# Substitutions in a nanobody against an SMI1/KNR4 family protein

The starting design is a 121-residue nanobody (VHH) with no reliably predicted position on its target, an SMI1/KNR4 family protein from an unclassified Ruminococcus. All structures and binding calls here come from prediction, and none is measured.

Target sequence: MNIAEKYMTDMELNEPSNPLEINKTEDKLKIKFPEQYKKFLLSHNGAEGSIGENSYLVIWSIEDIISLNEEYGVFEFTPEILYFGSDGGDMAYAFDRRNSAVKIVEIPFESISVNDAVTLSDDFDDFIKLIYNR

Starting design: EVQLVESGGGLVQAGGSLRLSCAASGRTSITITMGWFRQAPGKERTFVARILWRIGKTYYADSVKGRFTISRDNAKNTVYLQMNSLKPEDTAIYYCAAEVYSSLKGITTYWGQGTQVTVSS

The predicted pose of the binder on its target:
């Protein structure tokens, strides 16, 4: 049973992405996405909805990543991270690329400093489990 | 489900000033940008100004740079367009716009109903 079937049953899940679009985005951004995140996108190119009893989660479609990060000011103010989703409110979820292994952090959308980021997990599946159990 | 209500339009002499307001209601936390477009009689709607809602960065059409200023009040969920040194060619219906993200539709634009600005010579 994959992560979506177990933890994301109350969410709207998009149709699959494809490896070409994902690879193209990695090349443009000069990032190596976590393998579990790419596996998720190959099944569901984005998602939105309630997760667990207390949380809301938005995972962006791969085609929207670059434009949304530009419009939220990431490339200008916090280029060390890359947003990939949100809690549907004031908190962004992001890949932190300051170290060789990409980690997943949360950071307020209003922040202009990577020092406001809080590390949540080392990989995507644990991130989903963490949000589910909040 | 963002609703936009414009106000502040009217008749003004060339060289004068007006301040437009646009109040947003609904799920404003999902708003990415807000801005202004205008449509002169018989012409297509064109970009005037926009502001990145969260960080406040602004963008302007060349025709209004230096004369118009877009700003925001996050506490009131309101965007403003200060229009100075108005010219007859600024005569148009001015529309407020908000871009929001939806997982089903991607980035979607909501529009207000518009407010008329008329600049007499």
């Amino acid at each position: 049973m994959n992560i979506a079937e177990k933890y994301m049953t109350d969410m709207e899940l998009n149709e699959p992405s494809n490896p070409l679009e994902i690879n193209k985005t990695e090349d443009k951004l000069k990032i190596k996405f976590p393998e579990q995140y790419k596996k998720f996108l190959l099944s569901h190119n984005g998602a939105e909805g309630s997760i667990g009893e207390n949380s809301y989660l938005v995972i962006w479609s791969i085609e929207d990543i670059i434009s949304l990060n530009e419009e939220y000011g990431v490339f200008e103010f916090t280029p060390e991270i890359l947003y990939f989703g949100s809690d549907g409110g004031d908190m962004a979820y992001a890949f932190d690329r300051r170290n060789s292994a990409v980690k997943i952090v949360e950071i307020p959308f209003e922040s202009i400093s990577v020092n406001d980021a809080v590390t949540l997990s080392d990989d995507f599946d644990d991130f989903i489990k963490l949000i589910y159990n909040r | 489900e963002v609703q936009l209500v414009e106000s502040g339009g009217g008749l003004v002499q060339a060289g004068g000033s007006l301040r437009l307001s646009c109040a947003a209601s609904g799920r404003t936390s999902i708003t990415i940008t807000m801005g202004w477009f205008r449509q002169a009689p018989g012409k297509e709607r064109t970009f005037v100004a926009r502001i990145l809602w969260r960080i406040g960065k602004t963008y302007y059409a060349d025709s209004v740079k230096g004369r118009f200023t877009i700003s925001r009040d996050n506490a009131k969920n309101t965007v403003y367009l200060q229009m100075n040194s108005l010219k007859p060619e600024d005569t148009a219906i001015y529309y407020c716009a908000a871009e929001v993200y939806s997982s089903l539709k991607g980035i979607t634009t909501y529009w207000g109903q518009g407010t008329q600005v008329t600049v007499s010579s």

Residues are numbered sequentially along each chain, not by an antibody scheme. Every substitution is in the binder, and each variant is made from the running best and compared with it.

## Lysine 57 to serine

Lys57, in CDR2, has no assignable partner. Serine here — predicted call: worse. The side chain shortens and loses its charge, but neither design is placed reliably enough to show why that matters.

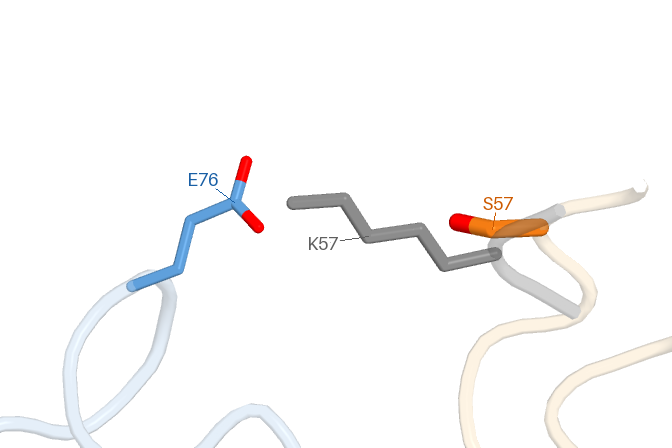
Lysine 57 to serine beside target Glu76, with the old side chain gray, the new one orange and the target blue. The close-ups each come from a single predicted structure, whose polar contacts are dashed; the description keeps to bonds found in a majority of the models.

## Arginine 54 to glutamate, tyrosine 101 to histidine, serine 102 to threonine

Arg54 lies in CDR2 and the other two in CDR3, all without defined contacts. Predicted annotation for the set: affinity-reducing. The variant also lacks a dependable pose, and the charge reversal cannot be separated from the CDR3 changes.

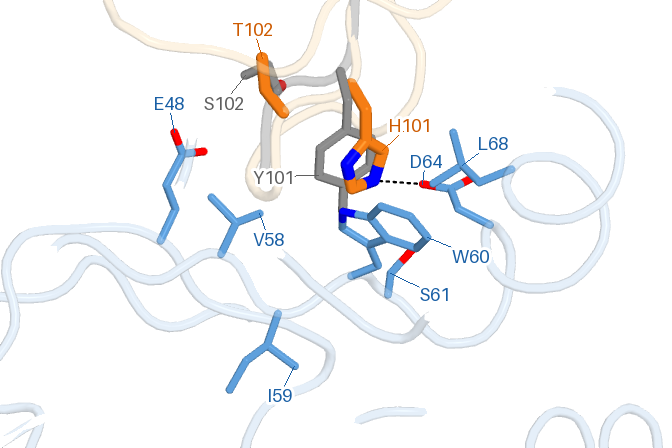
Tyrosine 101 to histidine and serine 102 to threonine, with target Glu48, Val58, Trp60 and Asp64.

## Serine 29 to arginine, threonine 33 to glutamine, isoleucine 55 to phenylalanine

Ser29 and Thr33 in CDR1 and Ile55 in CDR2, none with known partners, all become larger. Modelled binding under these substitutions is impaired. Placement stays uncertain, so contacts offer no explanation.

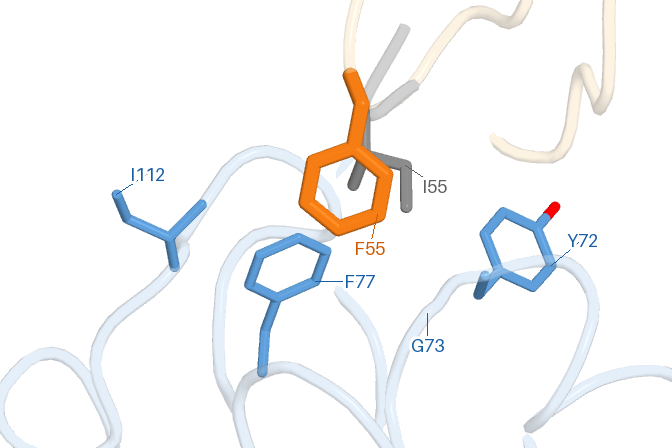
Isoleucine 55 to phenylalanine, with target Tyr72, Phe77 and Ile112.

## Arginine 27 to leucine, serine 103 to tyrosine

Neither Arg27 in CDR1 nor Ser103 in CDR3 has an established contact. The pair — computed call: worse. No trustworthy pose emerges, and either the lost charge or the added bulk could be responsible.

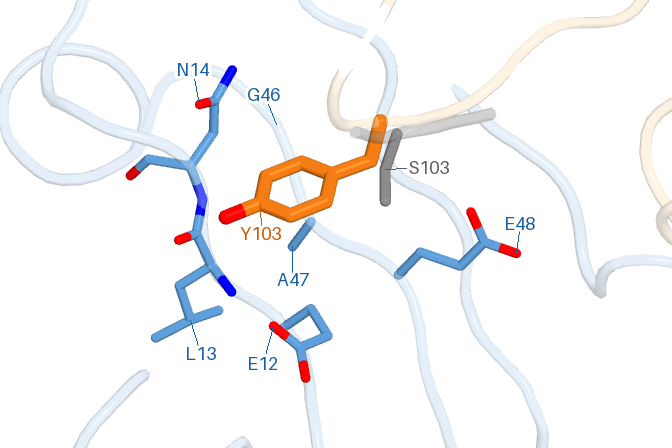
Serine 103 to tyrosine, with target Glu12, Asn14, Ala47 and Glu48.

## Tyrosine 101 to glycine

This removes the CDR3 ring of Tyr101, whose partners are undefined. Predicted annotation for glycine: roughly affinity-neutral. With neither design settled on the target, this says little about the ring's value in a formed interface. The starting design remains the running best.

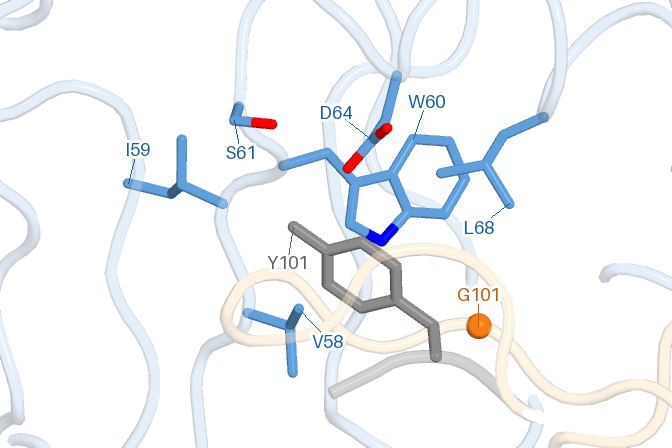
Tyrosine 101 to glycine, with target Val58, Trp60, Asp64 and Leu68.

## Arginine 54 to lysine, leucine 104 to phenylalanine

Arg54 in CDR2 and Leu104 in CDR3 have no assignable contacts. Predicted binding under the pair is improved, and the variant becomes the running best.

The nanobody now takes a definite position. Its Lys54 rests against target Tyr72 and Phe109, and its Phe104 against target Glu12 and Asn14. Lysine's flexible hydrocarbon stem may suit the aromatic rings, while phenylalanine offers a broad packing face, but neither substitution is tested alone.

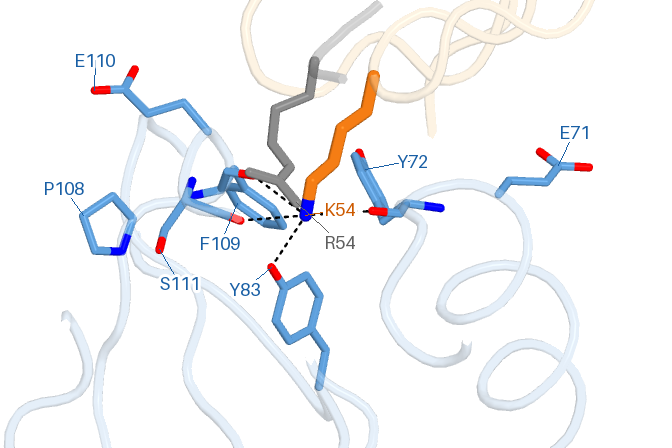
Arginine 54 to lysine, with target Glu71, Tyr72, Phe109 and Glu110.

## Lysine 57 to serine, alongside Lys54 and Phe104

In the new pose, binder Lys57 makes no persistent target contact. Serine in this background — predicted call: worse. The pose becomes uncertain again, which the contacts do not explain, and lysine stays.

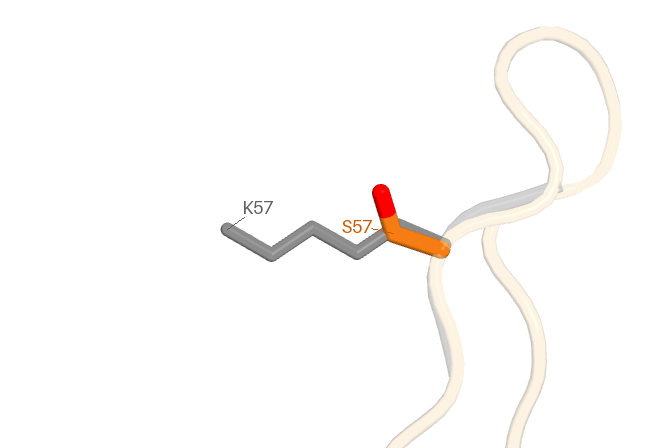
Lysine 57 to serine, overlaid on the earlier design's pose, with no target residue near enough to draw.

## Isoleucine 55 to valine, valine 100 to threonine, serine 103 to alanine

Binder Ile55 leans on target Phe77. In CDR3, Val100 has no lasting target contact, and the Ser103 backbone hydrogen-bonds to target Asn14 and Glu48. Computed annotation for the set: affinity-enhancing. All three are carried forward.

Val55 still meets target Phe77, and Thr100 remains unengaged. Ala103 keeps the backbone bonds and adds packing against target Ala47. A methyl group may suit that strand better than a hydroxyl, though its share of the gain is unknown.

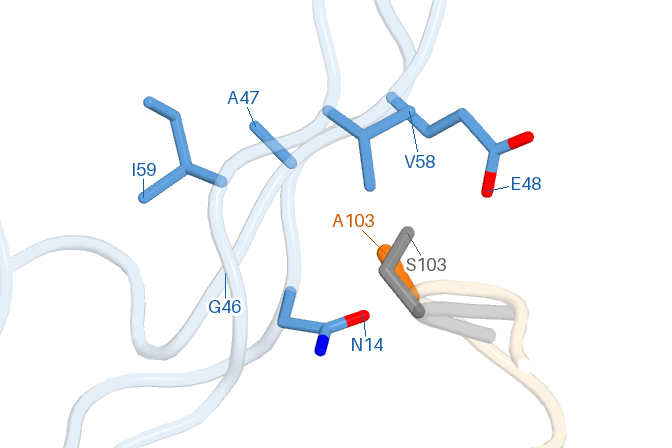
Serine 103 to alanine, with target Asn14, Ala47 and Glu48.

## Lysine 54 to asparagine

Binder Lys54 lies against target Tyr72 and Phe109 and by now forms a salt bridge with target Asp90. Modelled binding under asparagine is improved, giving a new running best.

Asn54 keeps only the Phe109 contact. Elsewhere, binder Val55 reaches target Ile112 and binder Ala103 packs against target Glu48, while binder Phe104 leaves target Asn14. A shift in how the loops sit may outweigh the lost salt bridge.

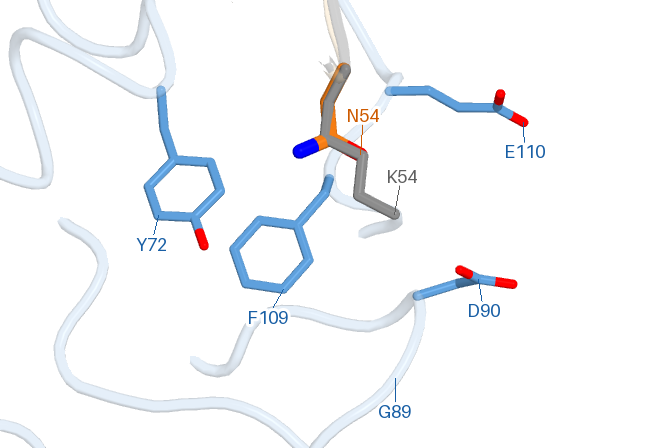
Lysine 54 to asparagine, with target Tyr72, Asp90 and Phe109.

## Isoleucine 32 to alanine, lysine 57 to serine

Ile32, in CDR1, contacts the target's helical Leu68, Glu71 and Tyr72. Binder Lys57 now lies against target Glu76 and Phe77, forming a salt bridge with the former. The pair — predicted call: better. Both are kept.

Ala32 touches only target Tyr72, Ser57 hydrogen-bonds to target Glu76, and binder Asn54 gains contact with Tyr72. Smaller side chains may let the loops settle against the helical surface. Serine alone fared worse in both earlier backgrounds, so it may depend on this setting or simply be carried by the alanine.

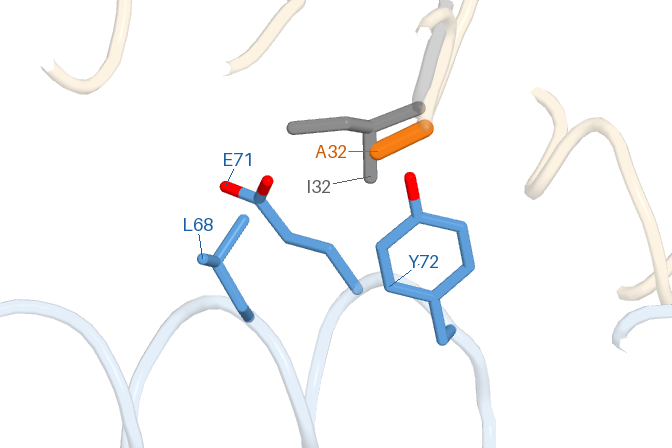
Isoleucine 32 to alanine, with target Leu68, Glu71 and Tyr72.

## Serine 29 to valine, glutamate 99 to asparagine

Binder Ser29 hydrogen-bonds to the backbone of target Gly88, while Glu99 in CDR3 sits near the like-charged target Glu71. Predicted annotation for the pair: strongly affinity-reducing. Neither is kept.

Asn99 hydrogen-bonds to target Glu71, but Val29 has no stable contact. Since the change at 99 looks chemically favorable, losing the serine hydroxyl is the likelier cause, although the two are not separated.

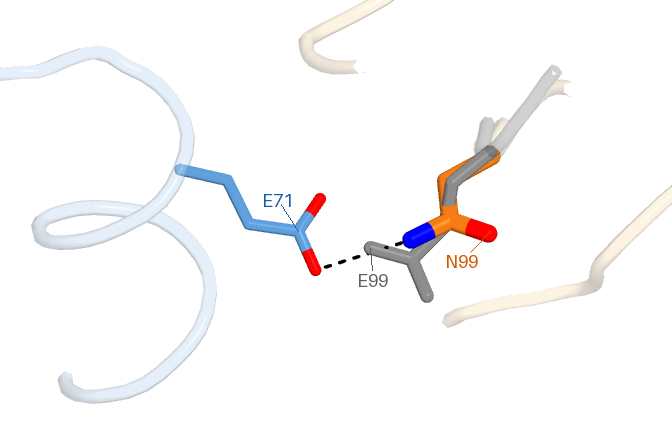
Glutamate 99 to asparagine, with target Glu71.

## Alanine 32 to isoleucine, valine 55 to isoleucine

Binder Ala32 touches target Tyr72, and binder Val55 touches target Phe77 and Ile112. Computed binding with both isoleucines restored is impaired, and the running best stands.

Ile32 adds target Glu71, Ile55 adds target Glu110, and binder Tyr59 gains a hydrogen bond to target Glu76. However, binder Ser57 loses its bond to that glutamate, and binder Asn54 leaves target Tyr72. The extra bulk may displace neighbors from more useful contacts.

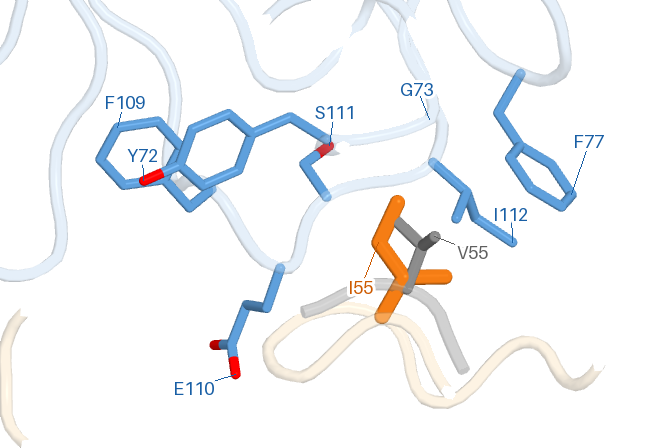
Valine 55 to isoleucine, with target Phe77, Glu110 and Ile112.

## Isoleucine 30 to tyrosine, alanine 32 to glycine, serine 57 to valine

Ile30, in CDR1, only grazes target Tyr72 and Gly88. Binder Ala32 rests on that tyrosine, and binder Ser57 bonds to target Glu76. The set — predicted call: far worse. It is discarded.

The variant has no reliable pose. Crowding at 30, a looser backbone at 32 and the missing hydroxyl at 57 are all plausible causes.

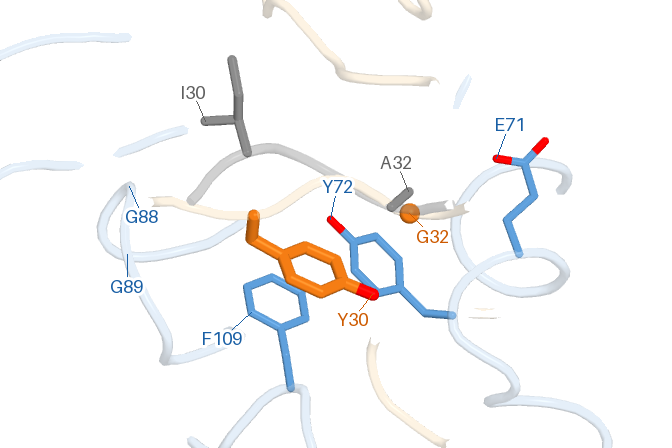
Isoleucine 30 to tyrosine and alanine 32 to glycine, with target Glu71, Tyr72 and Gly88.

## Asparagine 54 to lysine

Binder Asn54 sits against target Tyr72 and Phe109. Modelled annotation for lysine: affinity-enhancing. This becomes the running best.

Lys54 holds both aromatic contacts and restores the salt bridge to target Asp90. The earlier preference is thus reversed. Only binder positions 32 and 57 differ between the two comparisons, so their smaller side chains may let lysine pair its charge without a cost elsewhere.

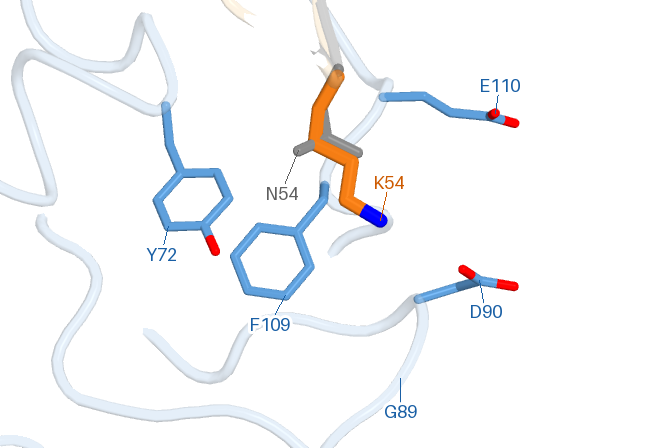
Asparagine 54 to lysine, with target Tyr72, Asp90 and Phe109.

## Lysine 54 to threonine, serine 57 to proline, phenylalanine 104 to tyrosine

Binder Lys54 engages target Tyr72, Phe109 and Asp90, Ser57 bonds to target Glu76, and Phe104 lies against target Glu12 and Glu48. Predicted binding under these substitutions is severely impaired, and none is kept.

The nanobody can no longer be placed with confidence. Threonine cannot form the salt bridge, proline removes a hydroxyl and constrains the backbone, and tyrosine adds a polar group to accommodate. Any of these could contribute.

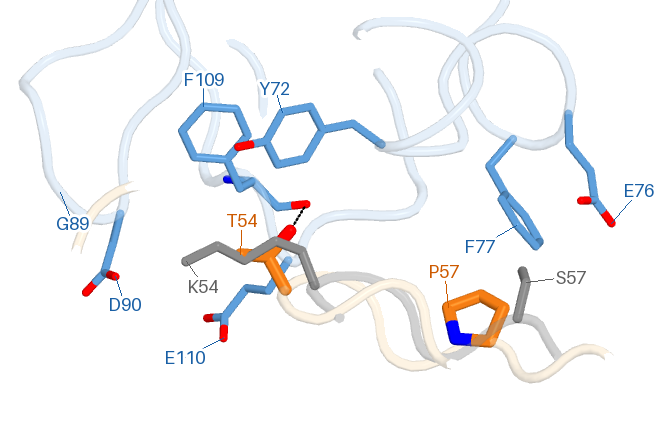
Lysine 54 to threonine and serine 57 to proline, with target Tyr72, Glu76, Asp90 and Phe109.

## The resulting design

The overall best carries Ala32, Lys54, Val55, Ser57, Thr100, Ala103 and Phe104. It has a confidently modelled interface and is predicted to bind far better than the starting design.

Final design: EVQLVESGGGLVQAGGSLRLSCAASGRTSITATMGWFRQAPGKERTFVARILWKVGSTYYADSVKGRFTISRDNAKNTVYLQMNSLKPEDTAIYYCAAETYSAFKGITTYWGQGTQVTVSS

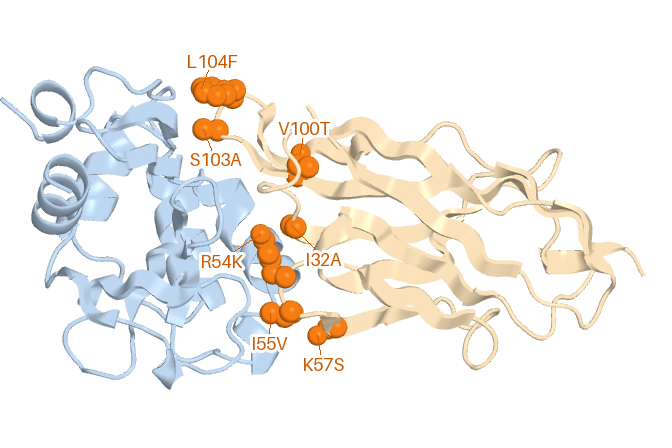
The whole final complex, with the target pale blue, the binder pale orange and side chains that differ from the start as orange spheres.

## What the predictions favor against this target

In CDR2, the predictions favor a long, positive side chain at 54, with lysine lying against target Tyr72 and Phe109 and reaching Asp90. That preference holds with Ala32 and Ser57 in the binder, whereas asparagine does better with Ile32 and Lys57. Compact neighbors are favored as a group: Ala32 on target Tyr72, Val55 on target Phe77 and Ile112, and Ser57 bonding to target Glu76.

In CDR3, they favor a small residue at 103, packing on target Ala47 while its backbone bonds to Asn14 and Glu48, and phenylalanine at 104 against target Glu12 and Glu48.

Unchanged binder residues complete the modelled interface. Tyr101 covers target Val58, Trp60, Asp64 and Leu68 and bonds to the backbone of target Ser61, while Ile107 also meets target Asp64 and Leu68. Arg27 forms a salt bridge with target Glu48, Ser29 bonds to the backbone of target Gly88, and Thr33 and Leu52 rest on target Glu71. Binder Glu99 remains near that same acid, and relieving this apparent repulsion is untested alone.

The predictions disfavor combinations that add bulk at binder positions 30, 32 and 55 or strip the polar contacts at 29, 54 and 57, although individual effects are not isolated. More contacts do not reliably mean better predicted binding, and a substitution is worth reassessing once its neighbors change.